Student: Which surface of the target does the binder cover? The target is coenzyme PQQ synthesis protein D from Clostridia, or possibly one domain of it: MSRVKIKDRNYLEQIPVKNPEFPWKENEQGIVTVDMVHKGLFDKLAQKLWITPKVSHIKLDRFGSFVWKQIDGSRSLIEIGILVKEEFGDKAEPLYERLAKYFDMLKNNRFVSYRKQ
The starting minibinder is: DDDDYLGMLTFYFEDDDIDFYIEIIQYIDDDKDIKATVYVYDKNGKFIFKEILSDFSNEEEILEYVLKKLLNQ

The two are predicted to dock like this:
Amino acid sequence: MSRVKIKDRNYLEQIPVKNPEFPWKENEQGIVTVDMVHKGLFDKLAQKLWITPKVSHIKLDRFGSFVWKQIDGSRSLIEIGILVKEEFGDKAEPLYERLAKYFDMLKNNRFVSYRKQ
Amino acid sequence: DDDDYLGMLTFYFEDDDIDFYIEIIQYIDDDKDIKATVYVYDKNGKFIFKEILSDFSNEEEILEYVLKKLLNQ
């Protein structure tokens, strides 16, 4: 079932905003790389071990890159989904399950936040 | 067929002392459960190990876990 629960309907109406602390670039093919600068407690412990990088480069696949570029602080997940369906057609299915999971990952990694009222 | 693929993230590092990279691949399985698998490779693309994500909430936890596992070799 691709439908979300009733309590989850408001989730797709949320408006994501990119975290400005994570720079990003796209290449000529539209593939996005996000730079994660490791700060705070994790960086302090990891630098003690001498092998943890201060910056991770996170390369997104084609689907993730397209979605990332549609995040403008004005579009809801529903509106982004419409653009994703236009771009990928049936390859986007199951559309809102994929989007919801992708945004959960972005939120949990602090790449995005959701706009407040 | 393979409509269950959700996406892939690839982690690369700027530090010359880091000689591995990480792929995180997510799927929807036949039971409609979302699964995520972490694959770790050396710089030549040789497989080192994989780990199935069930309780990790962010990339820094994954990176810390991978580093600890590699150091305990």

Tutor: It covers an exposed strand and the helices on either side. Binder residues 10 and 12 pair their backbones with the target's K59 and H57, while the binder's helix lies near the target's F42 and I51. All structures and binding effects here are computed, not measured.

Student: The first trial edits the binder with D to E at position 15, L to D at 63 and L to A at 71. Is it predicted to bind more strongly?

Tutor: No, more weakly, and without a reliable pose. In the incumbent, our best design so far, helix residue L63 rests on the target's F42, and L71 on its L49 and I51. Charging one leucine and shortening the other plausibly costs hydrophobic contact, though no edit is isolated. The starting design stays.

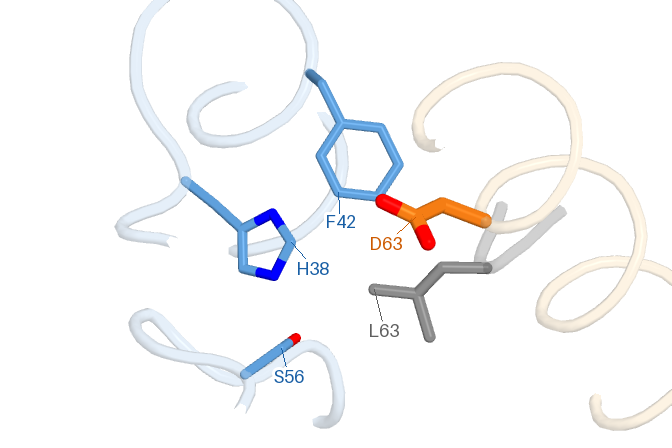
L to D at position 63, laid onto the earlier pose near target H38, F42 and S56, with the old side chain gray, the new one orange and target residues blue. These views use one predicted model apiece and draw its polar contacts as dashes; the discussion ignores those that don't recur across predictions.

Student: Should S to K at position 57 count as a gain in binding?

Tutor: Yes, a large predicted gain, and it joins the incumbent. Either side chain in this loop only grazes the target's N108, so direct contact doesn't explain it. Elsewhere, binder L6, F11 and Y12 pick up target Y102, S56 and T33 respectively, while binder I28 leaves P94.

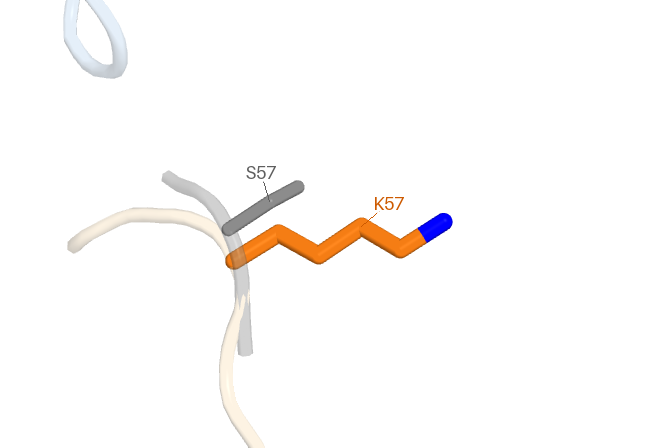
S to K at position 57, with no target residue close enough to draw.

Student: Next come D to K at position 4, I to L at 18 and K to N at 57. Is there cause to worry about binding?

Tutor: Yes, it is predicted to worsen greatly, so these are dropped. Binder K4 reaches the target's P94, L18 keeps isoleucine's contacts with I51 and P53, and N57 makes a backbone hydrogen bond to N108. However, binder L6 and F11 lose their newly gained partners. Removing the lysine at 57 may matter, but the edits come together.

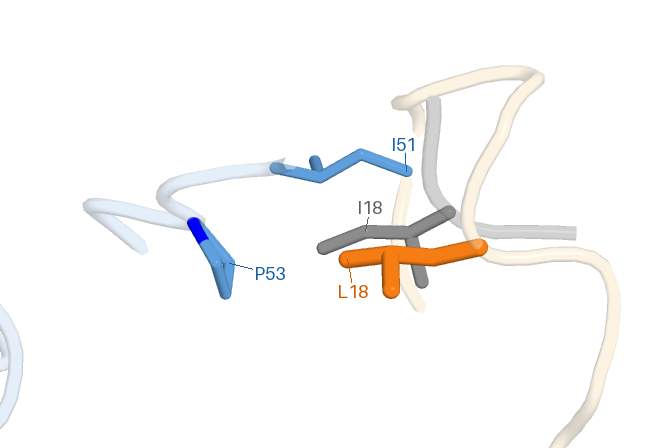
I to L at position 18, beside target I51 and P53.

Student: Up, down or flat: how is binding affected by K to M at position 32, E to D at 60 and L to P at 63?

Tutor: Sharply down in the prediction, so the incumbent stays. Binder E60 lies against the target's M36, H38 and L41, hydrogen-bonds to H38 and forms a salt bridge with R110. The shorter aspartate loses these, presumably for lack of reach. Proline at 63 gives up the target's F42 and may distort the helix, while M32 loses a backbone hydrogen bond to K101. Any of these could contribute.

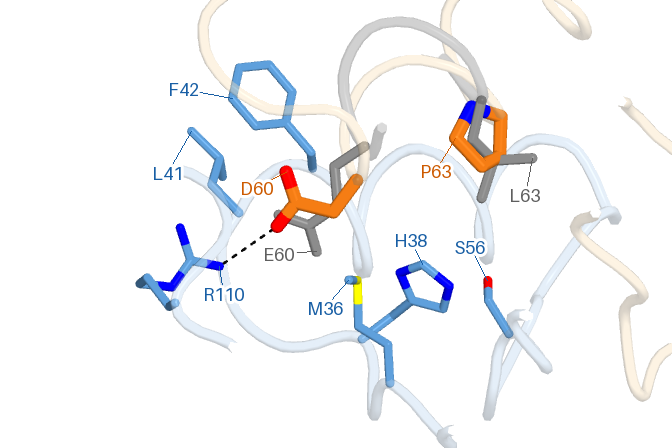
E to D at position 60 and L to P at 63, with target M36, H38, L41, F42, S56 and R110.

Student: Tell me whether M to S at position 8 leaves binding better or worse than the incumbent's.

Tutor: Worse, as modelled, and it is set aside. Serine keeps one hydrogen bond to the target's D61 but loses methionine's backbone-to-backbone pairing with it. That may loosen the start of the binder's strand.

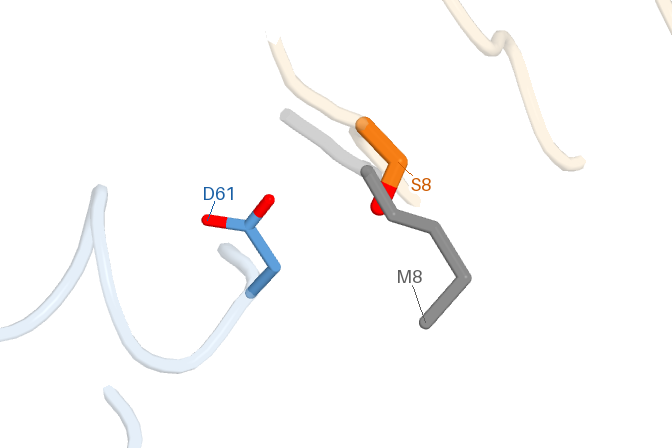
M to S at position 8, beside target D61.

Student: Is the effect of K to V at position 57 positive, negative or null?

Tutor: Negative, by prediction, so lysine stays. Valine only brushes the target's N109, yet the pose shifts: binder L6 leaves target K101 and Y102, and binder L9 leaves I58, though other contacts form. This loop position seems to influence how the whole binder sits.

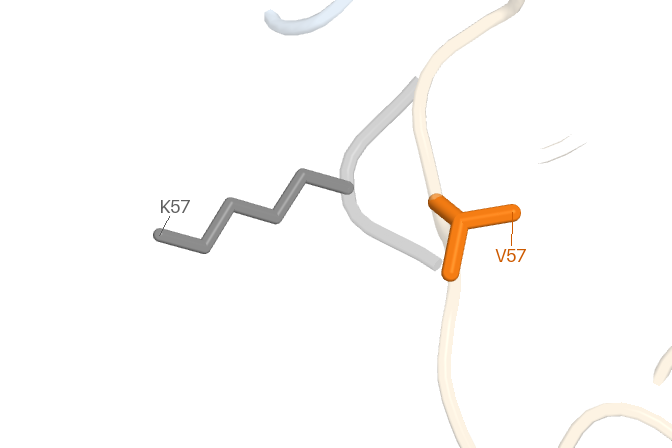
K to V at position 57, with no target residue within drawing range.

Student: Take L to I at position 6, E to L at 14 and K to L at 32. Is this variant predicted to bind more strongly?

Tutor: Yes, and all three are carried forward. Binder I6 gives up the target's R98, K101 and Y102, L14 loses glutamate's hydrogen bond to H57, and L32 trades a backbone bond to K101 for contact with E97. The pose shifts, bringing binder L9 against target Y102 and L106, and binder F11 against F111. That hydrophobic packing may outweigh the losses, though no single edit earns the credit.

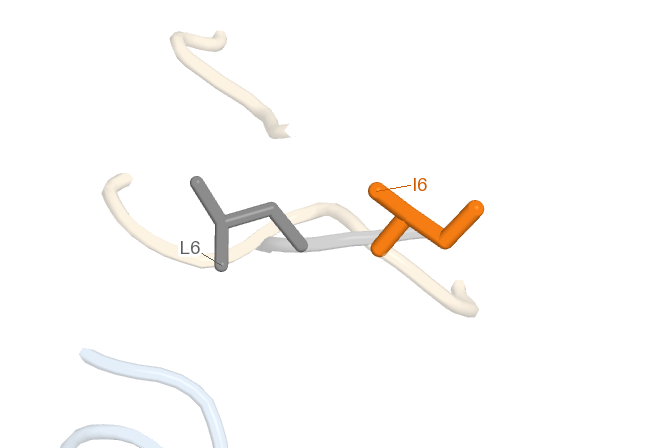
L to I at position 6, with the old binder laid onto the new pose and no target residue near enough to draw.

Student: Should L to I at position 67 be considered a gain?

Tutor: Yes, it gains predicted binding and enters the incumbent. Both side chains sit against the target's F42 from the binder's helix. Binder L32 gains a backbone hydrogen bond to target K101, and binder E59 touches M36, so isoleucine's different branching may seat the binder better.

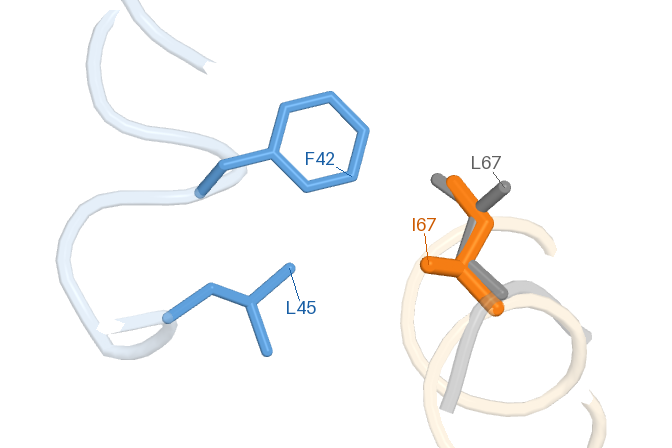
L to I at position 67, near target F42 and L45.

Student: Should I worry about binding with L to V at position 9, D to Y at 15 and Q to M at 26?

Tutor: Yes, the predicted loss is large, and none is kept. From the binder's first strand, L9 nestles among the target's L60, Y102, M105, L106 and F111, whereas valine hardly reaches L60 and M105. Y15 exchanges a salt bridge with target K54 for contact with P53, and M26 exchanges a hydrogen bond to N109 for contact with M105. An underfilled pocket at 9 is a likely cause, but it isn't isolated.

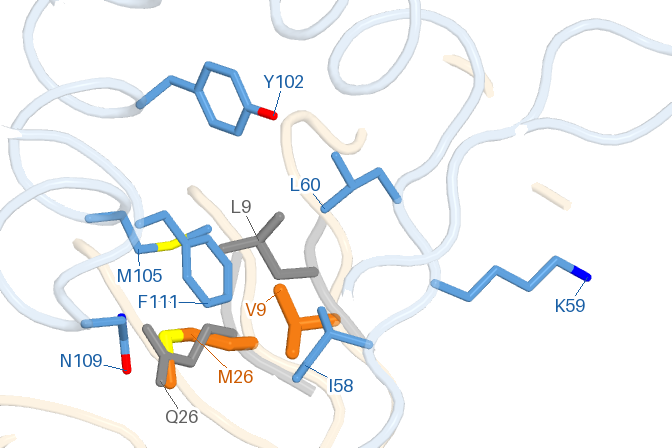
L to V at position 9 and Q to M at 26, with target residues including L60, Y102, M105, N109 and F111.

Student: Does L to R at position 71 send binding up, down or leave it flat?

Tutor: Down, in the model, so leucine stays. At the end of the binder's helix it only skims the target's L49, while arginine lies against W50. Meanwhile binder F11 loses target N109, and binder F13 trades F42 and K54 for P53. The long, charged side chain may unsettle the neighbouring packing.

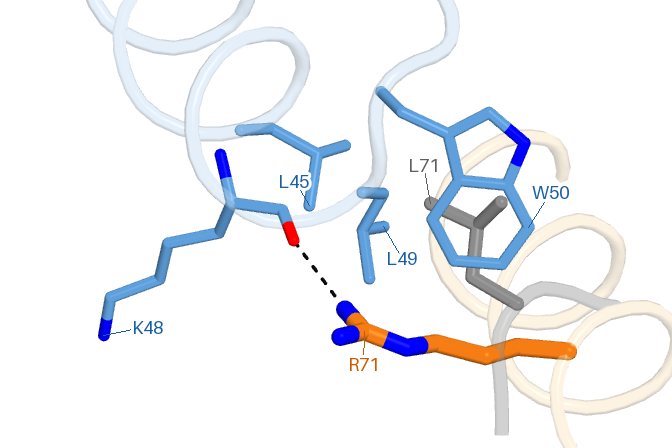
L to R at position 71, near target L45, K48, L49 and W50.

Student: Is binding better or worse with I to L at position 6, Q to L at 26 and E to A at 59?

Tutor: Predicted better, making this the incumbent. Binder L6 keeps the target's F63 and adds K91. L26 swaps the hydrogen bond to N109 for contact with M105, a natural partner for leucine. A59 gives up target M36 and S56 but retains its backbone bond to N109. More nonpolar contact with the target's helices may help, although the three edits can't be separated.

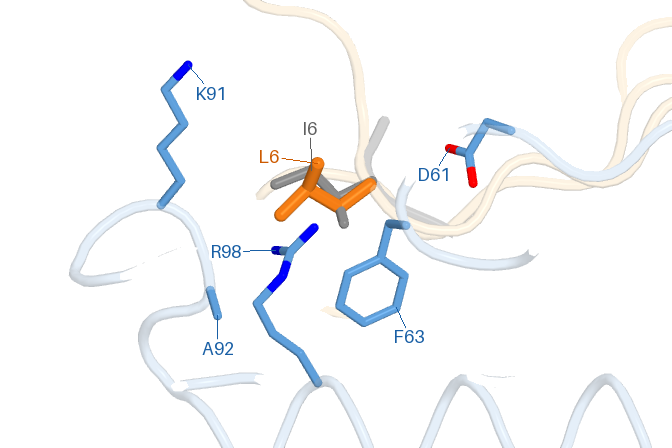
I to L at position 6, with target D61, F63, K91, A92 and R98.

Student: Is the effect positive, negative or null for M to S at position 8, Y to K at 12 and F to H at 20?

Tutor: Null, as computed, so the incumbent stands. Binder S8 keeps the backbone pairing with target D61 and adds a hydrogen bond. K12 pairs with target H57 just as tyrosine does, through the backbone, which may explain the tolerance. Neither residue at 20 holds any steady contact with the target.

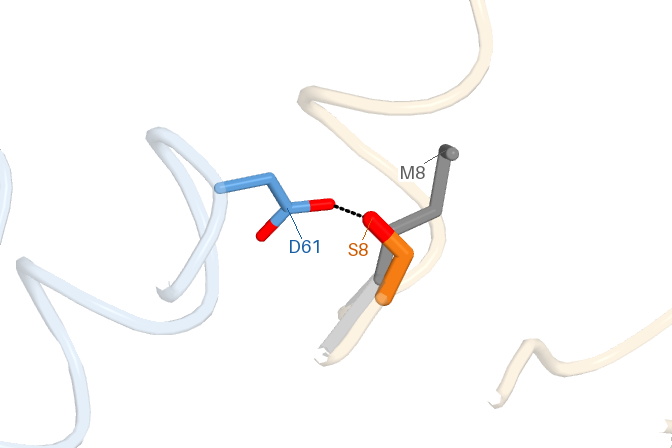
M to S at position 8, next to target D61.

Student: Is D to S at position 15 predicted to strengthen binding?

Tutor: No, it appears comparable and isn't adopted. Binder residues 15 and 17 both lose their salt bridges with target K54, but D17 finds hydrogen bonds to the backbone of target I51 and T52. The loop seems able to compensate.

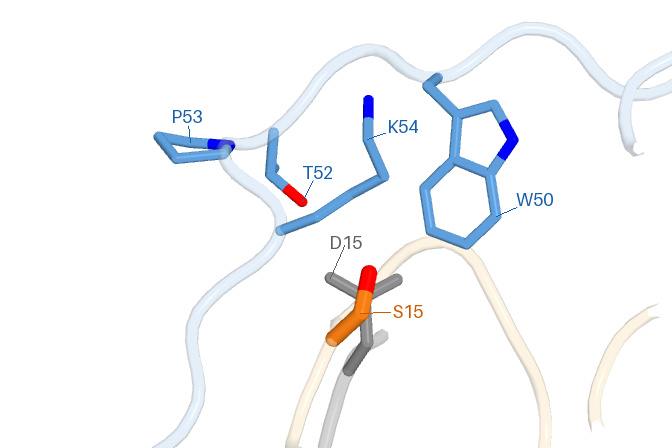
D to S at position 15, near target W50, T52, P53 and K54.

Student: Should V to T at position 66 count as a gain?

Tutor: No, it is predicted to be neutral, and valine stays. The two side chains are similar in shape, and neither consistently touches the target from this helix position.

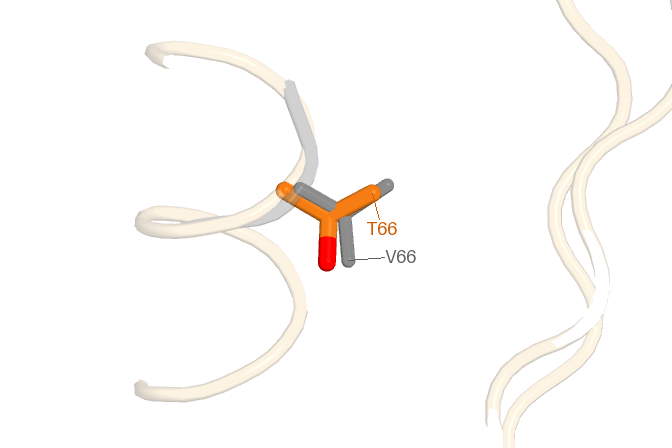
V to T at position 66, with no target residue close enough to show.

Student: Need I be concerned about I to R at position 28?

Tutor: Yes, predicted binding falls steeply, so isoleucine stays. From the binder's second strand it packs against the target's K101, Y102 and M105. Arginine gains a salt bridge with D104 but abandons Y102 and M105. Binder L9 also loses target L60, and binder M8 its backbone pairing with D61. The new charge pair apparently can't repay the lost hydrophobic fit.

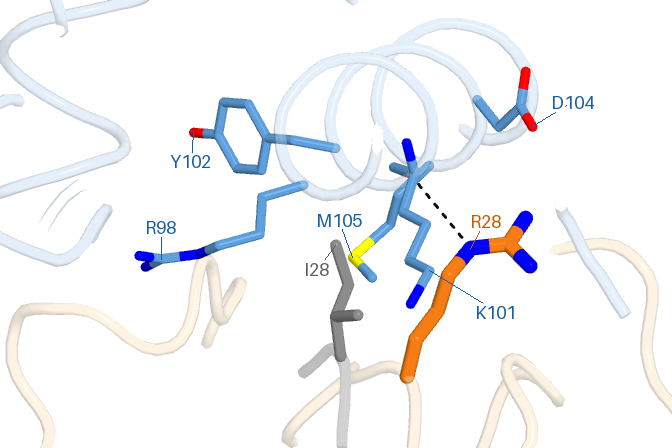
I to R at position 28, with target R98, K101, Y102, D104 and M105.

Student: Up, down or flat for M to S at position 8 alone, on the present incumbent?

Tutor: Flat, by prediction, and methionine stays. Serine replaces packing on target D61 with a hydrogen bond, and the backbone pairing survives. The same edit breaks that pairing in the earlier design where it hurts, suggesting that the backbone matters more than the side chain.

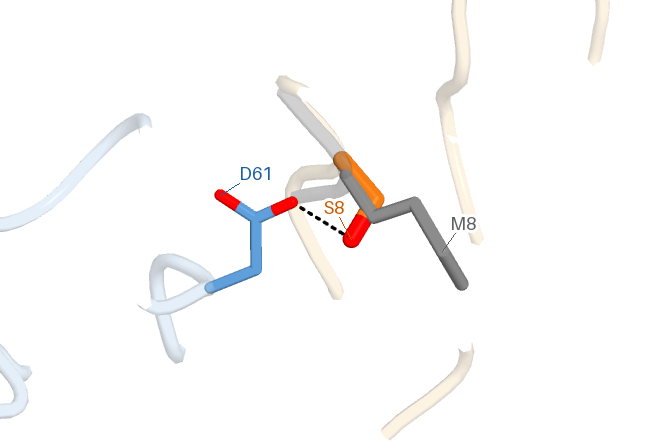
M to S at position 8, alongside target D61.

Student: Does A to H at position 59 leave binding better or worse?

Tutor: Neither; modelled binding looks about equal, so alanine stays. Histidine adds contact with the target's M36 and H38 and another hydrogen bond to N109. However, binder F11 loses M36 and N109, and binder L9 loses I58, so the changes may cancel.

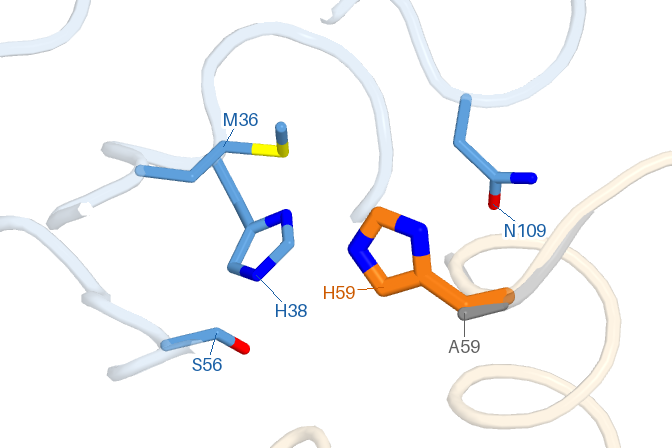
A to H at position 59, with target M36, H38, S56 and N109.

Student: Which design is best overall?

Tutor: The incumbent, predicted to bind far better than the start, with a confidently modelled interface. It carries L14, L26, L32, K57, A59 and I67, with position 6 back to leucine: DDDDYLGMLTFYFLDDDIDFYIEIILYIDDDLDIKATVYVYDKNGKFIFKEILSDFKNAEEILEYVIKKLLNQ

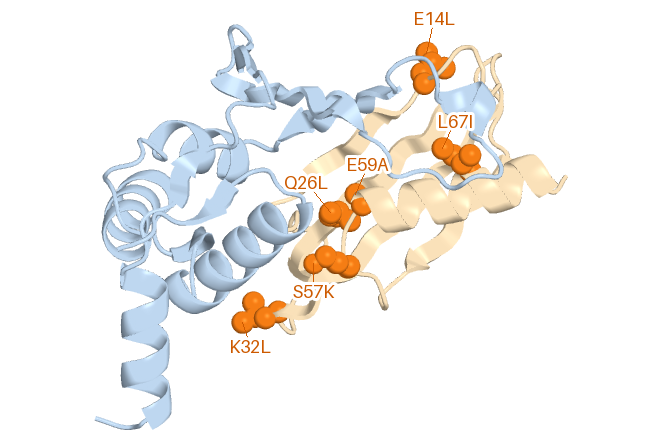
The final complex, with the target pale blue, the binder pale orange and side chains that differ from the start as orange spheres.

Student: So what does this target want from a binder?

Tutor: The predictions favor backbone pairing from binder positions 8, 10 and 12 to target D61, K59 and H57, flanked by hydrophobic side chains. Binder L9, L26 and I28 cover the patch around target M105, and F11, though never edited, reaches M36, I58 and F111. On the binder's helix, they favor isoleucine at 67 against target F42, leucines at 63 and 71, and a glutamate at 60 long enough to reach H38 and R110. Lysine is preferred at 57, for reasons the contacts leave unclear.

They disfavor arginine at 28 or 71, valine at 57 and, less certainly because those edits come in groups, shortening 9 or 60 or putting aspartate or proline at 63. Positions 15, 59 and 66 tolerate some change, but a new polar contact seems worth little when it displaces hydrophobic packing.